# Designing a nanobody against a Corynebacterium DUF4258 protein

The target is a DUF4258 domain-containing protein from Corynebacterium, possibly just one domain of it. The site combines two proline-containing loops with parts of a helix and strands.

Target sequence: MAEQGIGPDNSVNYIAKGNPSRPPNYVAGITPHAQKRMAERGVSREQVIDAVAAPDRYLWSSENNTWNVARGNLRIAINNNAWVVTVIKLR

Starting nanobody (VHH): DVQLQASGGGSVQAGGSLRLSCVASQNIFDLYSMGWYRQVPGSQRERVALINDRIILYAGSVEGRFTISRDNAKNSIYLQMNNLKPEDSAVYYCRAVLGEAYWGQGTQVTVSS

A model of the two together, with the target as the first chain:
Amino acid sequence: MAEQGIGPDNSVNYIAKGNPSRPPNYVAGITPHAQKRMAERGVSREQVIDAVAAPDRYLWSSENNTWNVARGNLRIAINNNAWVVTVIKLR
Amino acid sequence: DVQLQASGGGSVQAGGSLRLSCVASQNIFDLYSMGWYRQVPGSQRERVALINDRIILYAGSVEGRFTISRDNAKNSIYLQMNNLKPEDSAVYYCRAVLGEAYWGQGTQVTVSS
């Protein structure tokens, strides 16, 4: 059977031998660190939700064990449990 | 590479309805998300509606009047637009995401008073 790991619902999801092929397309939570960055950079919760749901692009970061999700000038780090761990606003 | 073909635009009087269709070149189950955007000259494209396997989001200005849906068998999404208003006049674009965003050709919607 496929390797059982922590997935979006934490119950019967299979995380095949590697990382999923795409990030979660919803936000389950926002860490205190990410909330602080959002406040510092003028980024609303609605902007983060929209960006994760309909990004311009996404890419896995093995160094950080997170997905980099890009929408406009926003860069959002989200893990495989759908938690946003940081937010960067470019420009 | 995802190719998208949008259709169903046209002219209609205020209060009327139109249904937009967008056909994707591949199985829409495999897409991260799909949606409808619109643009008037001189403005940026704005999100009208998006759909993925978890959520549906609408622009506040269209909520209650527009409905996004999908038909996996036809690799298509739709936008049912009811109670149309002149401010809904725009070029409407279909968008899909798979690793990156892809856009269809625009289809013009014109709503006259």
């Amino acid at each position: 059977m496929a390797e059982q790991g922590i997935g979006p619902d934490n119950s019967v999801n299979y995380i095949a031998k590697g990382n999923p092929s795409r990030p979660p397309n919803y936000v389950a939570g926002i860490t205190p660190h990410a909330q602080k960055r959002m406040a510092e950079r003028g980024v609303s919760r609605e902007q983060v939700i929209d960006a994760v749901a309909a990004p311009d692009r996404y890419l896995w970061s093995s160094e950080n064990n997170t997905w980099n999700v890009a929408r406009g000038n926003l860069r959002i780090a989200i893990n495989n449990n759908a938690w946003v761990v940081t937010v960067i606003k470019l420009r | 590479d995802v190719q998208l073909q949008a259709s169903g635009g046209g002219s209609v009087q205020a209060g009327g309805s139109l249904r937009l269709s967008c056909v994707a070149s591949q199985n829409i189950f495999d897409l991260y998300s799909m949606g409808w955007y619109r643009q008037v000259p001189g403005s940026q494209r704005e999100r009208v509606a998006l759909i993925n396997d978890r959520i549906i989001l609408y622009a506040g200005s269209v909520e209650g009047r527009f409905t996004i849906s999908r038909d996996n068998a036809k690799n298509s999404i739709y936008l049912q637009m009811n109670n149309l208003k002149p401010e809904d006049s725009a070029v409407y674009y279909c968008r899909a995401v798979l690793g990156e965003a892809y856009w269809g050709q625009g289809t013009q919607v014109t709503v006259s008073s």

Numbering is sequential along each chain and follows no antibody scheme. The site covers target residues R22 to Y26, I49, D50, V52 to Y58, and R71. The binder meets it mainly through its three variable loops, CDR1, CDR2 and CDR3.

All structures and effects on binding described here are computed predictions, not laboratory measurements. Each mutant is built on and compared with the incumbent, the best design so far.

## 1. F29K

Q: After F29K, is the binder predicted to attach better than before?

A: Yes, it attaches better in the model. Neither phenylalanine nor lysine at this CDR1 position keeps steady contact with the target. Elsewhere, binder Y32 gains a hydrogen bond from its backbone to target N25, and binder L50 settles against target A54. Lysine may suit the surrounding water better or shift the loop, but any such effect is indirect. F29K is carried forward.

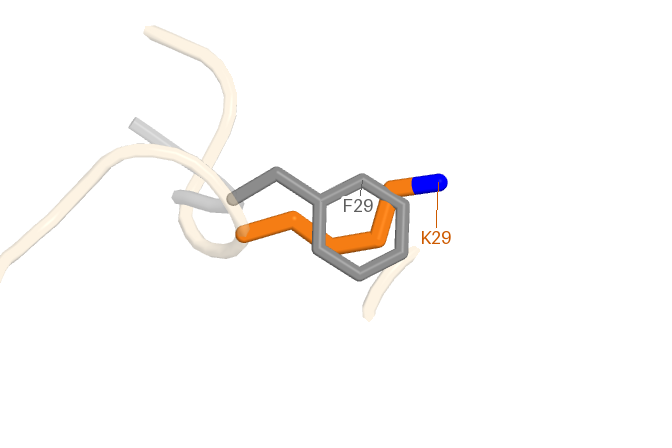
Position 29 in F29K, with the old side chain gray and the new one orange; target residues, blue in close-ups, are too distant to appear here. These views use one predicted model apiece and draw its polar contacts as dashes; the text follows the consensus of the predictions, so the two can differ.

## 2. K29F+V97I

Q: If we swap in K29F+V97I, does the modelled hold on the target change?

A: Yes, the predicted hold is far weaker. In the incumbent, V97 in CDR3 rests against target P55 and Y58, whereas the mutant cannot be placed reliably. The larger isoleucine may crowd that spot, but K29F also undoes the previous gain, so the loss cannot all be assigned to V97I. Neither mutation is kept.

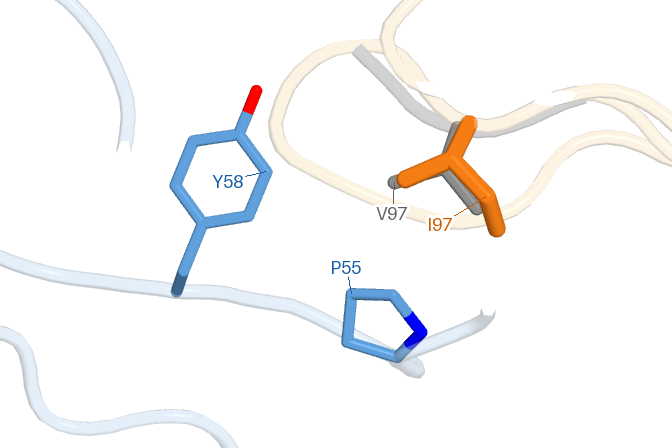
V97I beside target P55 and Y58.

## 3. D30E+L98D

Q: Would D30E+L98D be expected to lose grip on the target?

A: No, its predicted grip tightens. Position 30 in CDR1 hydrogen-bonds through its backbone to target R22 before and after, while position 98 in CDR3 still only grazes target Y58. Binder L31 loses its backbone hydrogen bond to target R22. These contacts do not explain the gain, and neither mutation can be credited alone. Both join the incumbent.

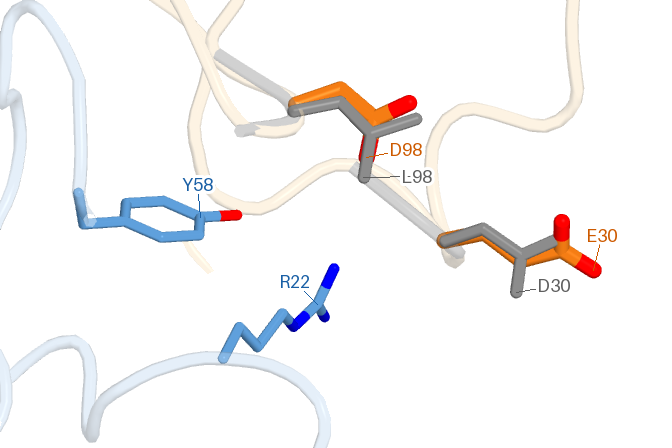
D30E+L98D with target R22 and Y58.

## 4. N52H

Q: Is N52H predicted to bind the target worse?

A: Yes, far worse in the model. Binder N52, in CDR2, lies against target N25 and hydrogen-bonds to its backbone. With histidine, no trustworthy arrangement of the complex emerges. The small amide probably fits a space and bonding geometry that a ring cannot match. N52 stays.

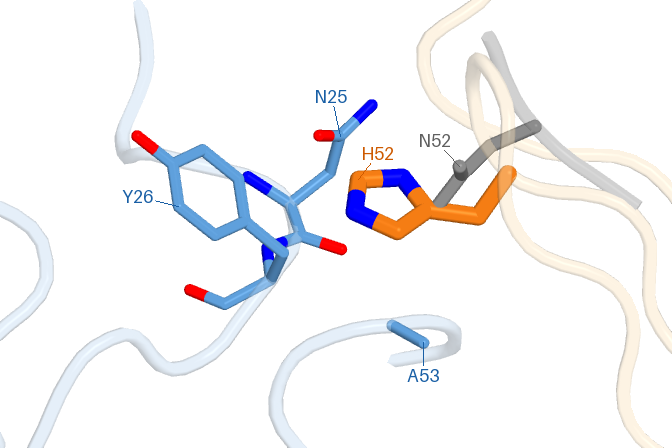
N52H laid onto the incumbent's pose, with target N25, Y26 and A53.

## 5. L31I

Q: Does predicted binding get worse or better with L31I?

A: Much worse, the prediction says. Leucine and isoleucine at this CDR1 position both just brush target R22, so the contacts offer no explanation. Isoleucine branches closer to the backbone and might disturb the loop that positions binder Y32. The incumbent stands.

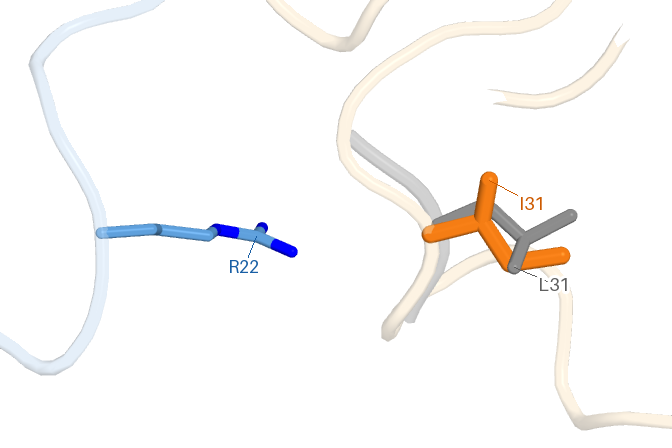
L31I near target R22.

## 6. N52F+L57E

Q: After N52F+L57E, does the modelled binder attach better?

A: No, it is predicted to attach far less well, and its placement becomes uncertain. Both mutations are in CDR2. Phenylalanine cannot make the side-chain hydrogen bond that binder N52 offers target N25. L57E puts a negative charge where leucine skims target I49, A53 and the acidic D50. Crowding, repulsion or both could be responsible, and the pair is dropped.

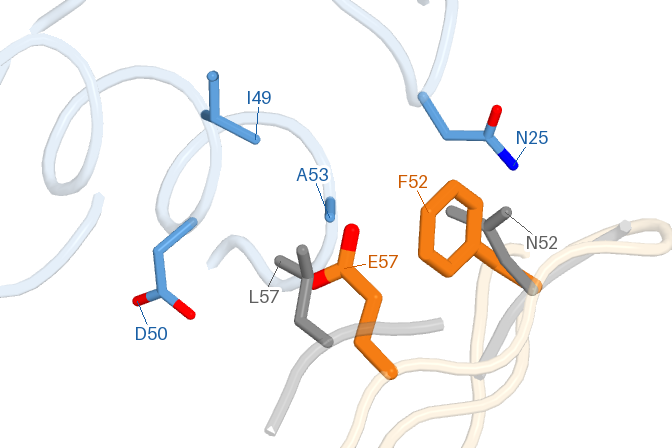
N52F+L57E with target N25, I49, D50 and A53.

## 7. R54D

Q: With R54D swapped in, is the binder expected to hold on any differently?

A: Yes, it loses much of its predicted hold. Binder R54, in CDR2, leans on target Y26, while the mutant finds no dependable position. Aspartate probably lacks the reach to cover that ring, and its negative charge may be unwelcome near target D9. R54 is retained.

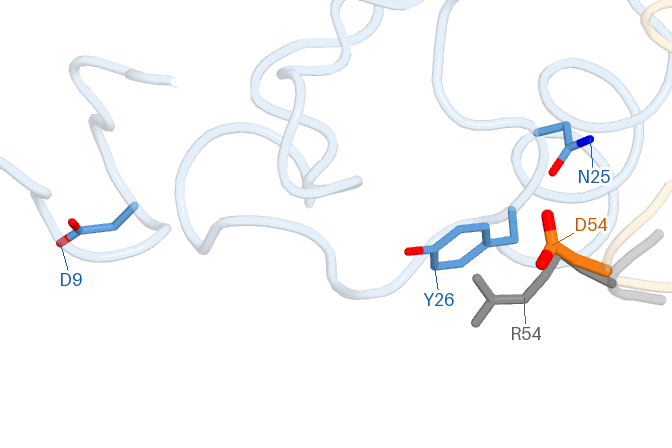
R54D with target D9, N25 and Y26.

## 8. G99Q

Q: Would G99Q loosen the predicted grip?

A: No, the computed grip stays about the same. Position 99 in CDR3 keeps its backbone hydrogen bonds to target Y58, and glutamine adds packing against that residue without a clear benefit. The backbone seems to be what matters here. The incumbent keeps G99.

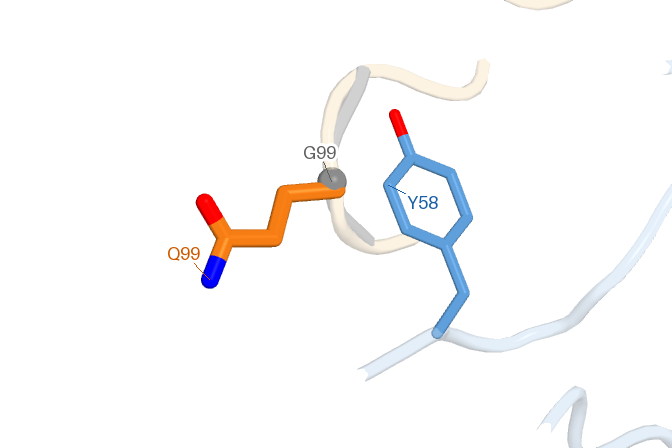
G99Q beside target Y58.

## 9. N52Y

Q: Is N52Y going to bind worse in the model?

A: Yes, predicted binding is far worse. The tyrosine in CDR2 presses against target N25 and A53, but the hydrogen bond to the N25 backbone disappears, and binder R54 no longer rests on target Y26. As with histidine and phenylalanine, a ring appears to be a poor substitute for the compact amide. The mutation is discarded.

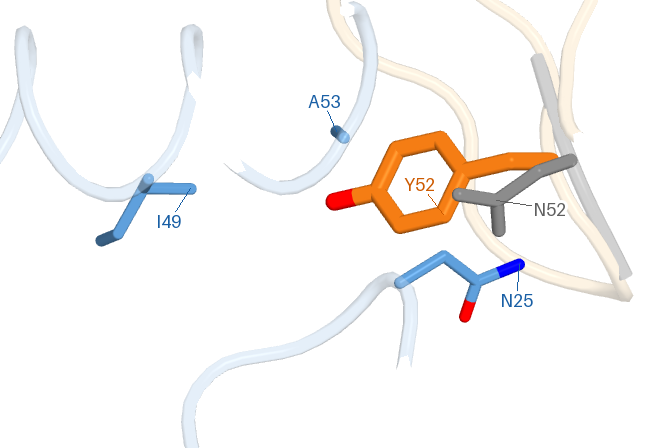
N52Y with target N25, I49 and A53.

## 10. L31Y

Q: Is binding expected to get worse or better with L31Y?

A: Far worse, by prediction. Where leucine hardly reaches target R22, tyrosine lies against target R22 and N25 and hydrogen-bonds to the P23 backbone, while its own backbone bonds to N25. Binder R47 gains a salt bridge to target E46, and binder L57 and V97 meet target I49 and A54, respectively.

However, its CDR1 neighbours suffer. Binder E30 loses its bond to target R22, and binder Y32 loses both its packing against target P23 and its bond to the P24 backbone. The new contacts apparently cannot make up for that disruption. L31 stays.

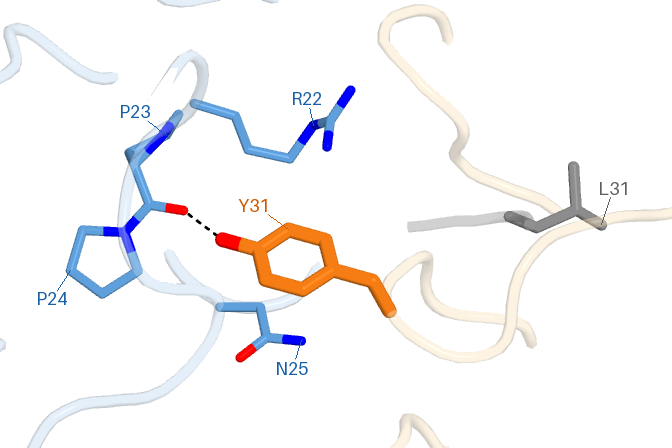
L31Y with target R22, P23, P24 and N25, the old binder laid onto the new pose.

## 11. L50V

Q: After L50V, is the binder expected to attach better than before?

A: Yes, predicted attachment improves. Valine in CDR2 keeps leucine's contacts with target A53 and A54, and binder L57 now nestles against target I49. A shorter hydrophobic side chain may let this face sit closer to the target helix. L50V is carried forward.

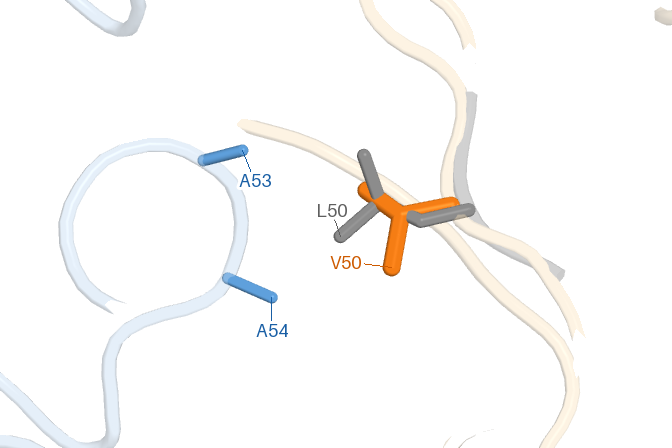
L50V beside target A53 and A54.

## 12. E100Y

Q: If we swap in E100Y, does the predicted hold differ?

A: Not really; the modelled hold is about as before. Either residue at this CDR3 position makes only glancing contact with target D56 and R57, which may explain why exchanging a charge for a ring matters so little. Binder V97 picks up contact with target Y58, to no evident advantage. E100 remains.

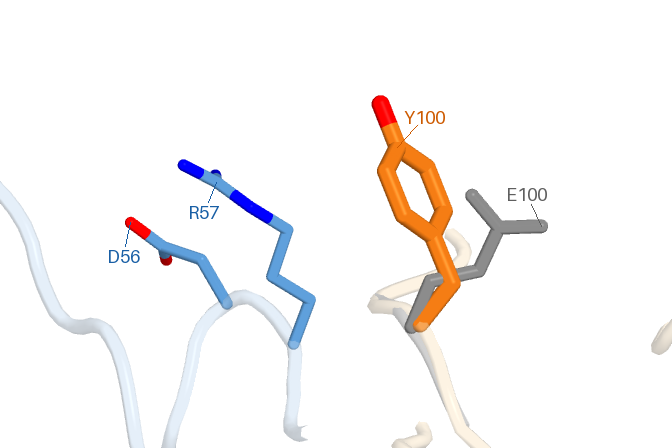
E100Y near target D56 and R57.

## 13. Y32H

Q: If Y32H were made, would it be expected to lose grip?

A: Yes, its predicted grip loosens. Binder Y32, in CDR1, sits among target R22, P23, P24, N25, P55 and Y58, and hydrogen-bonds to the backbones of target P24 and V52. Histidine retains most of the packing but loses those bonds and the contact with P24. Tyrosine's longer reach and hydroxyl probably let it bridge the two sides of the site. Y32 is kept.

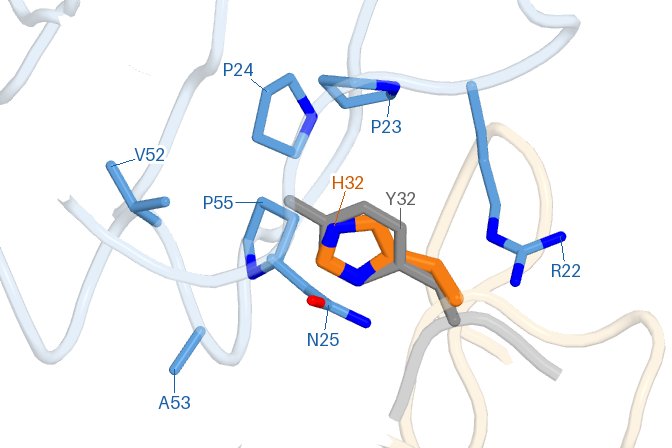
Y32H among target R22 to N25, V52, A53 and P55.

## 14. L31F+V50L

Q: Is L31F+V50L predicted to bind worse?

A: Yes, much worse in the model. Position 31 in CDR1 still only grazes target R22, and position 50 in CDR2 still meets target A53 and A54. Farther away, binder G99 loses its backbone-to-backbone hydrogen bond with target Y58. V50L reverses an earlier gain and other replacements of L31 fare badly, so both may contribute. The incumbent is unchanged.

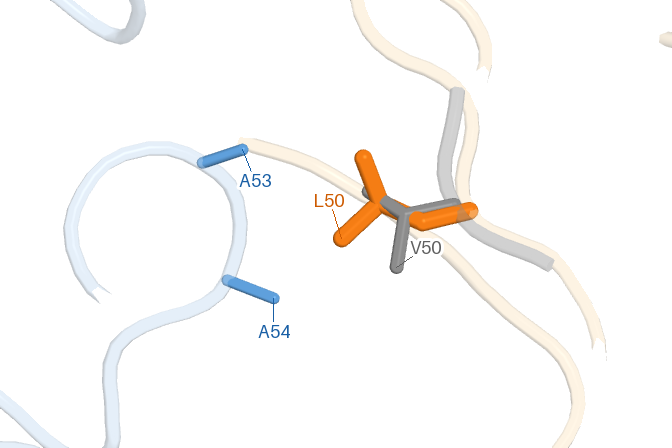
V50L beside target A53 and A54.

## 15. R54L

Q: Does computed binding get worse or better with R54L?

A: Worse, according to the prediction. In this incumbent, R54 in CDR2 both lies against target Y26 and hydrogen-bonds to it. Leucine preserves only the packing. The loss is milder than with aspartate, suggesting that both arginine's long stem and its charged tip help. R54 stays.

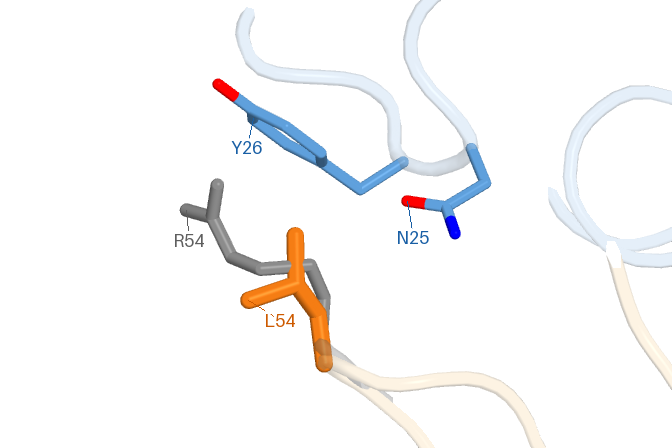
R54L with target N25 and Y26.

## 16. Y32T+D98L

Q: After Y32T+D98L, is the binder predicted to attach better?

A: No, it attaches far less well in the model. Threonine in CDR1 keeps the backbone bond to target N25, touches P55 and Y58, and adds a hydrogen bond to Y58. It gives up tyrosine's packing along target R22 to N25 and its bonds to P24 and V52. Position 98 in CDR3 still just skims target Y58.

Elsewhere, binder I55 replaces V50 against target A53, binder D53 forms a salt bridge with target R22, and binder V97 meets target Y58. Losing the tyrosine is a plausible cause, but its effect cannot be separated from that of D98L. Neither is kept.

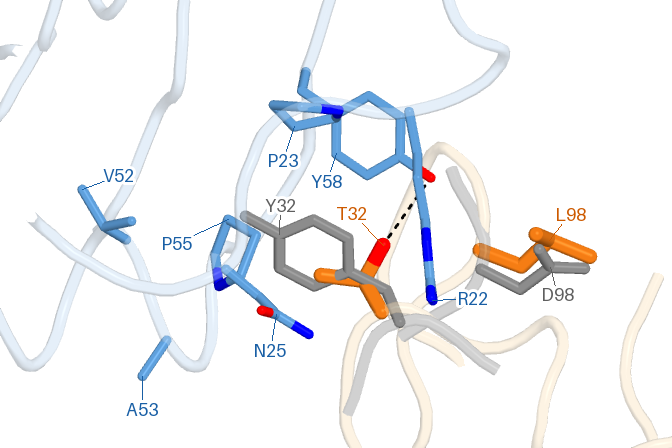
Y32T+D98L with target R22, P23, N25, V52, A53, P55 and Y58.

## The final design

The best design is mutant 11, which carries F29K+D30E+L50V+L98D. It is predicted to bind far better than the starting nanobody, with a confidently modelled interface.

Final sequence: DVQLQASGGGSVQAGGSLRLSCVASQNIKELYSMGWYRQVPGSQRERVAVINDRIILYAGSVEGRFTISRDNAKNSIYLQMNNLKPEDSAVYYCRAVDGEAYWGQGTQVTVSS

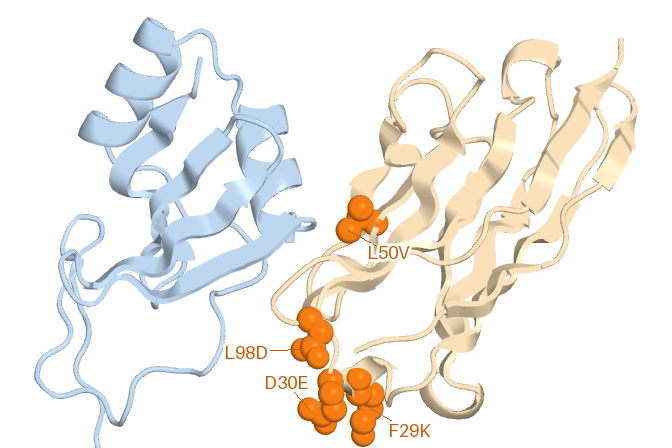
The final complex, with the target pale blue, the binder pale orange and side chains that differ from the start as orange spheres.

## What this target wants from a binder

The predictions favor tyrosine at binder position 32, spanning the target's proline-containing loops, a compact asparagine at 52 bonding to the backbone of target N25, and arginine at 54 against target Y26. They prefer the smaller valine to leucine at 50, opposite target A53 and A54.

In CDR3, the backbones of G99 and A101 pair with target Y58 and D56, while binder V97 covers target P55. Binder R47 and R95 form salt bridges with target D50 and D56, and binder S33 and D53 hydrogen-bond to target A53 and N25, although no mutant tests those four binder positions.

At the binder's margins, the predictions favor lysine at 29, leucine at 31, and E30 together with D98, and they tolerate glutamine at 99 or tyrosine at 100. They argue against rings at 52, shorter side chains at 32, aspartate or leucine at 54, and isoleucine or aromatics at 31. Above all, they favor preserving the central hydrogen bonds over adding contacts at their expense.